Mutations of a nanobody against a LAGLIDADG homing endonuclease

The target was a homing endonuclease LAGLIDADG domain-containing protein from Bacillaceae, and the sequence used may represent a single domain of it. The site was a largely helical surface toward its C-terminal end. All structures and effects on binding described here were computed, so they are plausible estimates rather than measurements.

Target sequence: MEAWEAAYIAGIIDGEGSITLTRMHESEHRRPCISIASTDKELLTYVQTLTGGSIINKKNYNPEKHKDSYTLYIKKKDDVLLLLNYITHYLRVDKKRNRAFWILKLY

Starting nanobody (VHH), numbered sequentially rather than by an antibody scheme: QVQLVESGGGLVQAGGSLRLSCAASGFRVRTWAMGWYRQAPGKQRELVAAIALGGTTTYGDSVKGRFTISRGNAKNTVYLQMNSLSVEDTAVYYCARALYGIPTIRSASDVEYWGQGTQVTVSS

Predicted starting complex, target first:
Amino acid sequence: MEAWEAAYIAGIIDGEGSITLTRMHESEHRRPCISIASTDKELLTYVQTLTGGSIINKKNYNPEKHKDSYTLYIKKKDDVLLLLNYITHYLRVDKKRNRAFWILKLY
Amino acid sequence: QVQLVESGGGLVQAGGSLRLSCAASGFRVRTWAMGWYRQAPGKQRELVAAIALGGTTTYGDSVKGRFTISRGNAKNTVYLQMNSLSVEDTAVYYCARALYGIPTIRSASDVEYWGQGTQVTVSS
């Protein structure tokens, strides 16, 4: 992944993404996850070529809704850590950058 | 706690081979840029080999074609295979892990953690 690709993905995550560390229980078993939501599937398809992960189609069957929505999920631990190692330096949203640092420190 | 422990150094005759191992703890070698440095007596520590976040390898000019860096993910270990050794390869060899956000190690300022070093001595 080139520096400009990493910076681009960081910008998308700053605006549209989520960086989470979820416990299933009170045990120390945690699951880092990165997600990006968009109505523009081609954006997520491009990001997926760089990051891996799965795109989930949240197509709305309600005709009162305006547009289909899609989410790219990156859930494999090594894929999340590798992506965070590329992008954390470029994240501008303090909460997201700090969470990324914390995940990298724990793992 | 991050630890890097080198092994596999020793005395070898010119033309011989050695494989260095760097056992890592406190992080996964799979997800960090890693490298090998060496320091000969009276000289500056120099980059020997690097393995990038994406797995691309780079080498110092004096070792290209003779040395190979690799990851053993199952053992959380980084290796340096050294072939066709010469007296000029005599040095203390150090394992290195990059700072976060460094795709590949290019200089010592990119390194956050160093191992204790292992001596390689090549006799003529």

In the starting binder's CDR1, Arg28 and Arg30 formed salt bridges with target Asp78, Thr31 lay against target Asp78 and Leu81, and Trp32 against target Asn85. In CDR2, Leu53 covered target Leu82, Asn85 and Tyr86, and Gly54 made a backbone hydrogen bond to that tyrosine. In CDR3, Tyr100 rested on target Thr88, Phe101 and Leu104, while Gly101, like Thr31, made a backbone hydrogen bond to target Asn85. Each trial mutated the best binder so far, the incumbent, and was compared with it.

In trial 1, Arg30Ser + Tyr100Asn pushed predicted binding upward. Ser30 gave up the salt bridge to target Asp78 and only grazed Leu82, while Asn100 retained just target Leu104. Binder Arg28 also lost its salt bridge, Trp32 replaced Thr31 against target Leu81, and binder Leu53 gained a backbone hydrogen bond to target Tyr86. This trial alone could credit neither mutation, and both were carried forward.

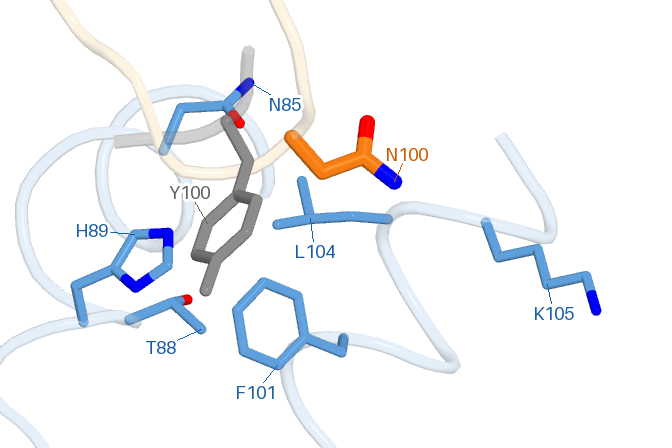
Tyr100Asn, with the old side chain gray, the new one orange, and target Asn85, Thr88, His89, Phe101, Leu104 and Lys105 blue. Only one of the repeated predictions is pictured each time, with dashes for its possible hydrogen bonds; the discussion ignores those that don't recur across predictions.

The Gly26Asn variant of trial 2 looked, in prediction, like a worse binder than the incumbent. This CDR1 position lost its faint contact with target Tyr107. Binder Thr31 took target Leu81 back from Trp32, and binder Asn100 gained a backbone hydrogen bond to target His89. These shifts did not clearly explain the decline.

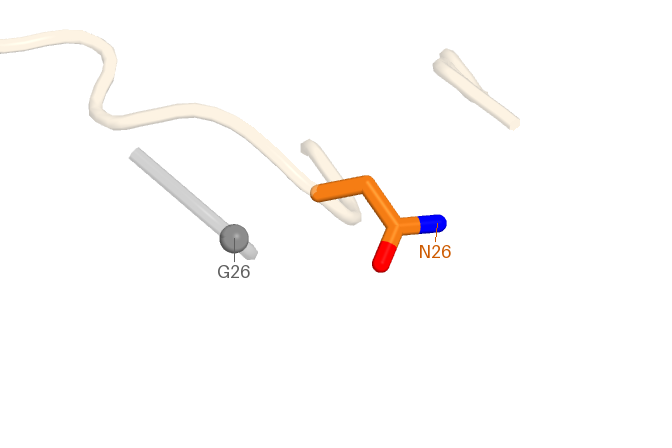
Gly26Asn, with no target residue near enough to draw.

Predicted binding deteriorated after Phe27Leu in trial 3. Leucine lost the phenylalanine's light contact with target Tyr107, and binder Trp32 came away from target Leu104. The aromatic ring may have supported CDR1 in a shape that positioned the tryptophan.

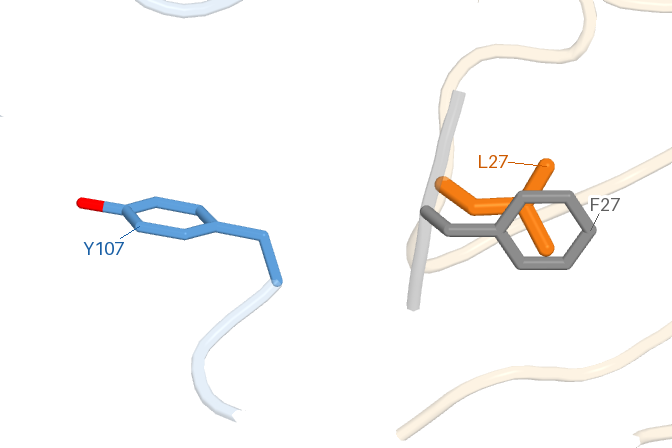
Phe27Leu beside target Tyr107.

In trial 4, Gly26Met pushed computed binding downward. Methionine found no stable partner, and the shifts seen with asparagine recurred. The salt bridge from binder Arg28 to target Asp78 returned, but evidently did not compensate.

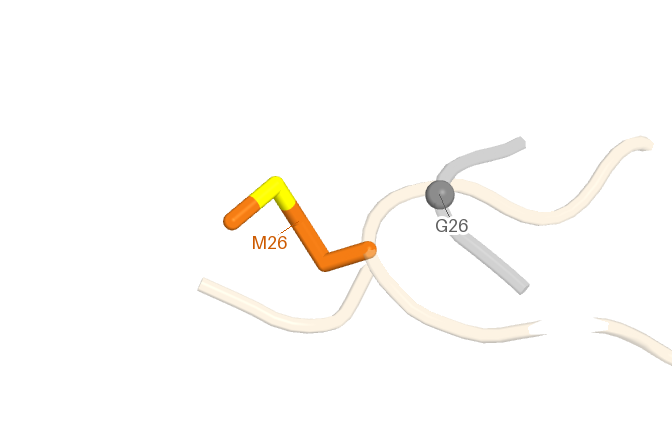
Gly26Met, with no target residue within drawing range.

The Asn100Tyr variant of trial 5 was predicted to be a far worse binder than the incumbent. Tyrosine regained target Thr88 and Phe101, kept Leu104 and added a backbone hydrogen bond to His89, while binder Trp32 lost target Leu81. This reversion isolated position 100 and pointed to it as the source of the first trial's gain. Despite its broader contact, the bulky ring may have kept the neighbouring loops from seating well.

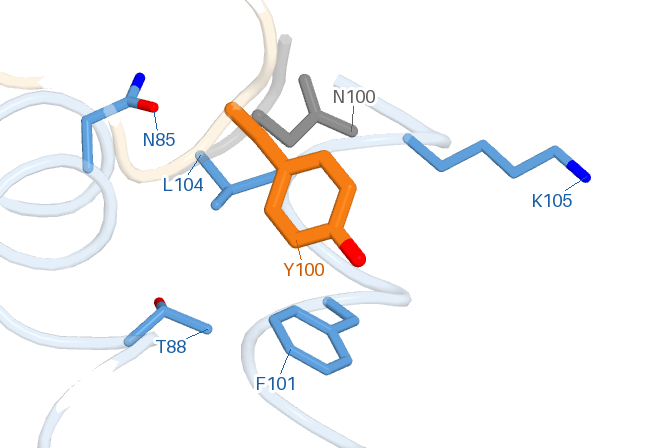
Asn100Tyr among target Asn85, Thr88, Phe101, Leu104 and Lys105.

Modelled binding deteriorated sharply after Gly101Ile in trial 6. Glycine had made a backbone hydrogen bond to target Asn85, whereas the variant could not be placed reliably on the target. A branched side chain probably could not fit where the backbone approached the helix so closely.

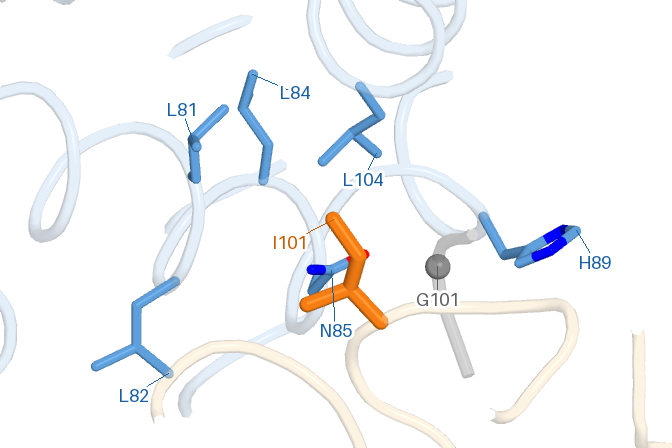
Gly101Ile laid onto the earlier design's pose, with target Leu81, Leu82, Leu84, Asn85, His89 and Leu104.

In trial 7, Gly26Leu + Thr31His drove predicted binding steeply downward. Binder Gly26 had brushed target Tyr107, and Thr31 had lain against target Asp78 with a backbone hydrogen bond to Asn85, but the variant had no dependable binding arrangement. Histidine may have crowded the helix, although its effect could not be separated from that of the leucine.

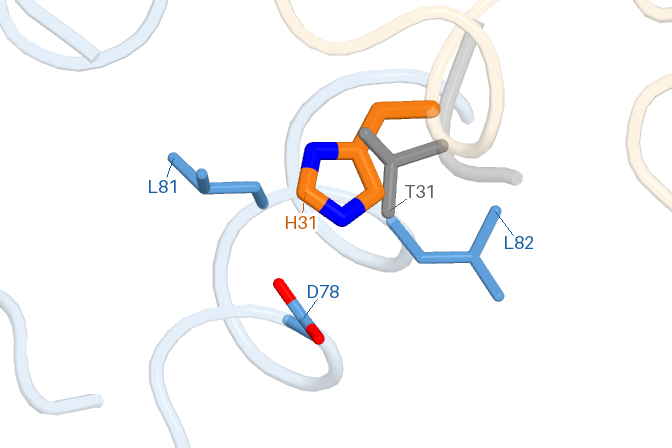
Thr31His beside target Asp78, Leu81 and Leu82.

The Ser30Gly variant of trial 8 looked neither better nor worse than the incumbent in predicted binding. Both residues merely skimmed target Leu82, suggesting that the hydroxyl contributed little. Serine was retained.

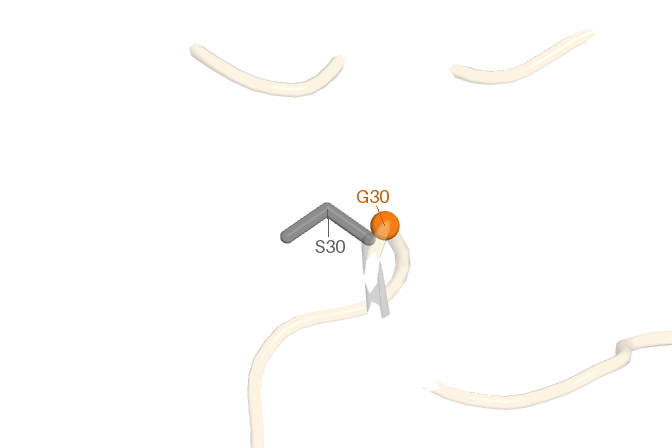
Ser30Gly, with no target residue close enough to show.

Computed binding deteriorated after Ser30Arg + Trp32Arg in trial 9. Arg30 formed a salt bridge with target Asp79, and binder Thr31 regained target Leu81. However, where tryptophan had sat against target Leu81, Asn85 and Leu104, Arg32 made only glancing contact with these residues and Tyr107. A charged chain would plausibly suit those leucines less well than a broad ring, though the mutations were not separated here.

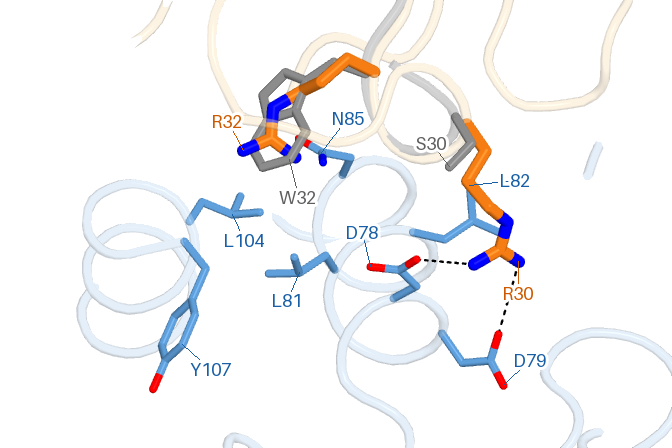
Ser30Arg + Trp32Arg with target Asp78, Asp79, Leu81, Leu82, Asn85, Leu104 and Tyr107.

In trial 10, Asn100Pro pushed predicted binding upward. Proline kept target Leu104 and added Phe101, although binder Trp32 lost target Leu81. Its compact, nonpolar ring probably suited this hydrophobic patch better than a polar amide, without the bulk of tyrosine, and may also have stiffened CDR3. This variant became the incumbent.

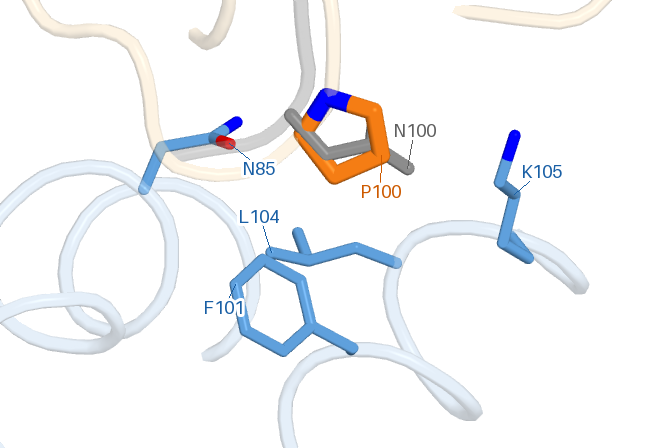
Asn100Pro among target Asn85, Phe101, Leu104 and Lys105.

The Ile102Thr variant of trial 11 looked, as modelled, like a better binder than the incumbent. Isoleucine had lightly touched target Asn85 and His89, and threonine grazed only Asn85, but the adjacent binder Pro103 now settled against target Tyr86. The benefit may therefore have been indirect, with a smaller, more polar residue letting CDR3 adjust. The mutation was carried forward.

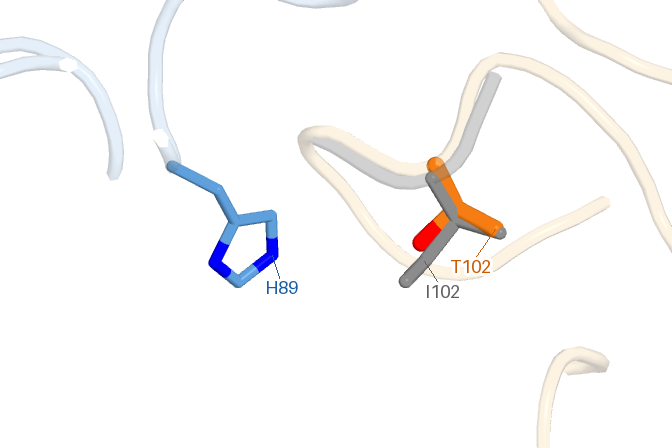
Ile102Thr beside target His89.

Predicted binding deteriorated greatly after Arg28Gln + Gly101Met in trial 12. Binder Arg28 had been in marginal contact with target Asp78, and Gly101 had been hydrogen-bonded to target Asn85; the variant yielded no trustworthy placement. The resemblance to Gly101Ile suggested crowding at position 101, although a contribution from Gln28 could not be excluded.

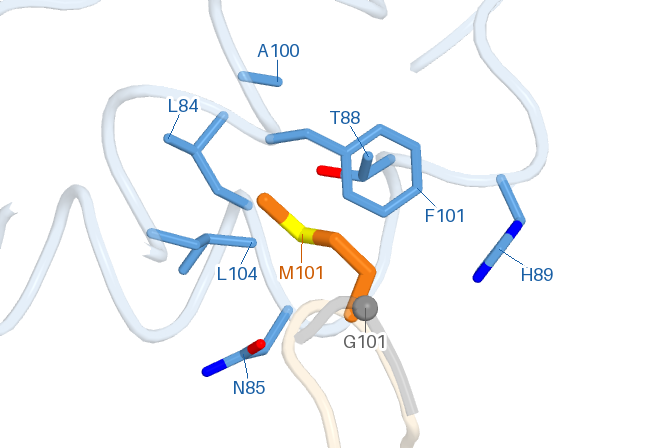
Gly101Met laid onto the earlier design's pose, with target Leu84, Asn85, Thr88, His89, Ala100, Phe101 and Leu104.

In trial 13, Ala52Asp left computed binding essentially where it was. Neither residue at this CDR2 position engaged the target consistently. Binder Leu53 lost its backbone hydrogen bond to target Tyr86 at no evident cost, and alanine was kept.

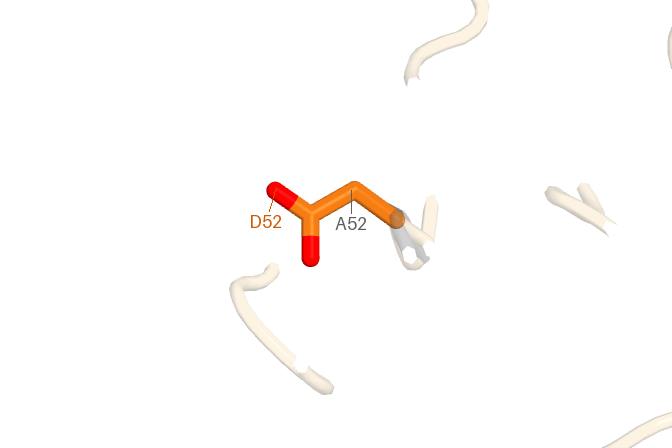
Ala52Asp, with no target residue near enough to draw.

The Ser30Arg variant of trial 14 was predicted to bind neither better nor worse than the incumbent. Arginine exchanged a faint contact with target Leu82 for a salt bridge to Asp78, and binder Thr31 regained target Leu81. The ion pair may have only repaid the cost of desolvating and ordering its side chains. Serine stayed, and the result made Trp32Arg the likelier cause of the decline in trial 9, albeit in a different background.

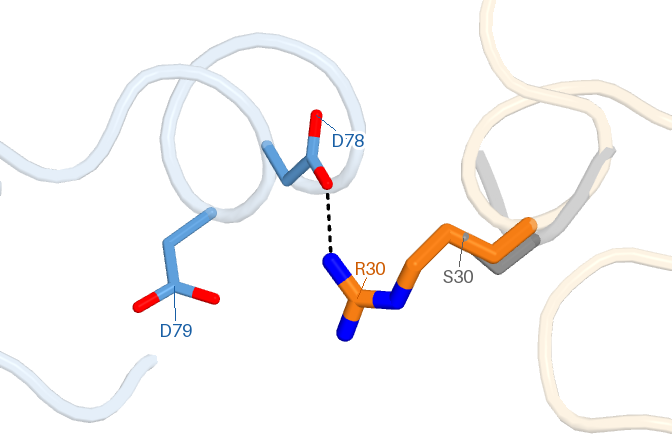
Ser30Arg beside target Asp78 and Asp79.

Modelled binding remained comparable after Thr31Val in trial 15. Valine preserved the contacts with target Asp78 and Leu82 and the backbone hydrogen bond to Asn85, and also reached Leu81. The shared small, branched shape seemed to matter more than the hydroxyl. Threonine was retained.

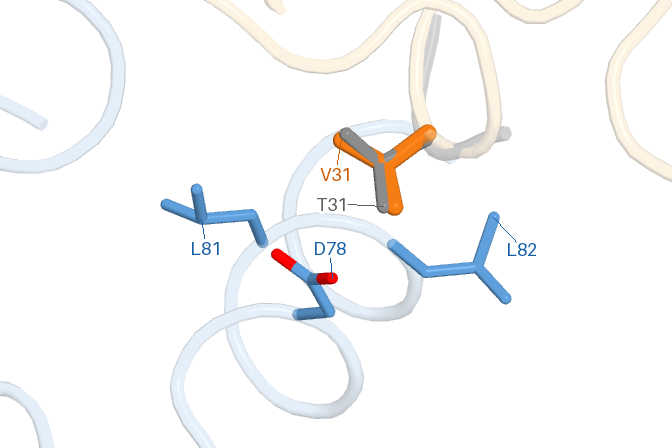
Thr31Val beside target Asp78, Leu81 and Leu82.

In trial 16, Gly26Asn moved predicted binding in neither direction. Asparagine now preserved glycine's light contact with target Tyr107, so its penalty in trial 2 apparently depended on the rest of the binder. The incumbent stood.

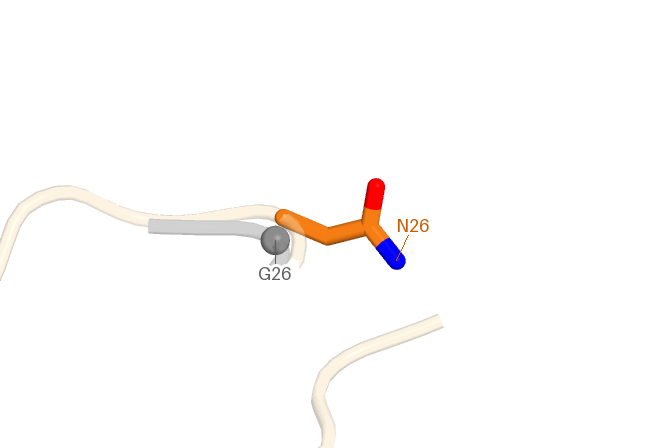
Gly26Asn, with no target residue within drawing range.

The best design overall was that of trial 11, which differed from the start by Arg30Ser + Tyr100Pro + Ile102Thr. It was predicted to bind far better than the start, and its interface was modelled with confidence.

Final sequence: QVQLVESGGGLVQAGGSLRLSCAASGFRVSTWAMGWYRQAPGKQRELVAAIALGGTTTYGDSVKGRFTISRGNAKNTVYLQMNSLSVEDTAVYYCARALPGTPTIRSASDVEYWGQGTQVTVSS

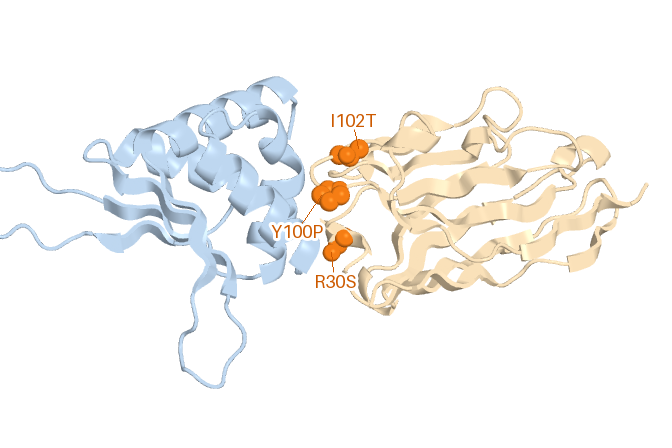
The whole final complex, with the target pale blue, the binder pale orange and the side chains that differ from the start as orange spheres.

Taken together, the predictions favored a binder that closed around target Asn85, with backbone hydrogen bonds from binder positions 31 and 101. They favored a small, branched threonine or valine at 31, glycine at 101, and probably tryptophan at 32, against target Asn85 and Leu104. At binder position 100, compact proline best suited target Phe101 and Leu104, and at 102 threonine was preferred to isoleucine. Binder Leu53, Gly54 and Pro103, none of which was varied, held target Tyr86, with the leucine also covering Leu82 and Asn85. The predictions disfavored bulk at binder position 101, tyrosine at 100 and leucine at 27, and offered no reward for replacing Gly26, adding a charge at 52 or forming a salt bridge from position 30.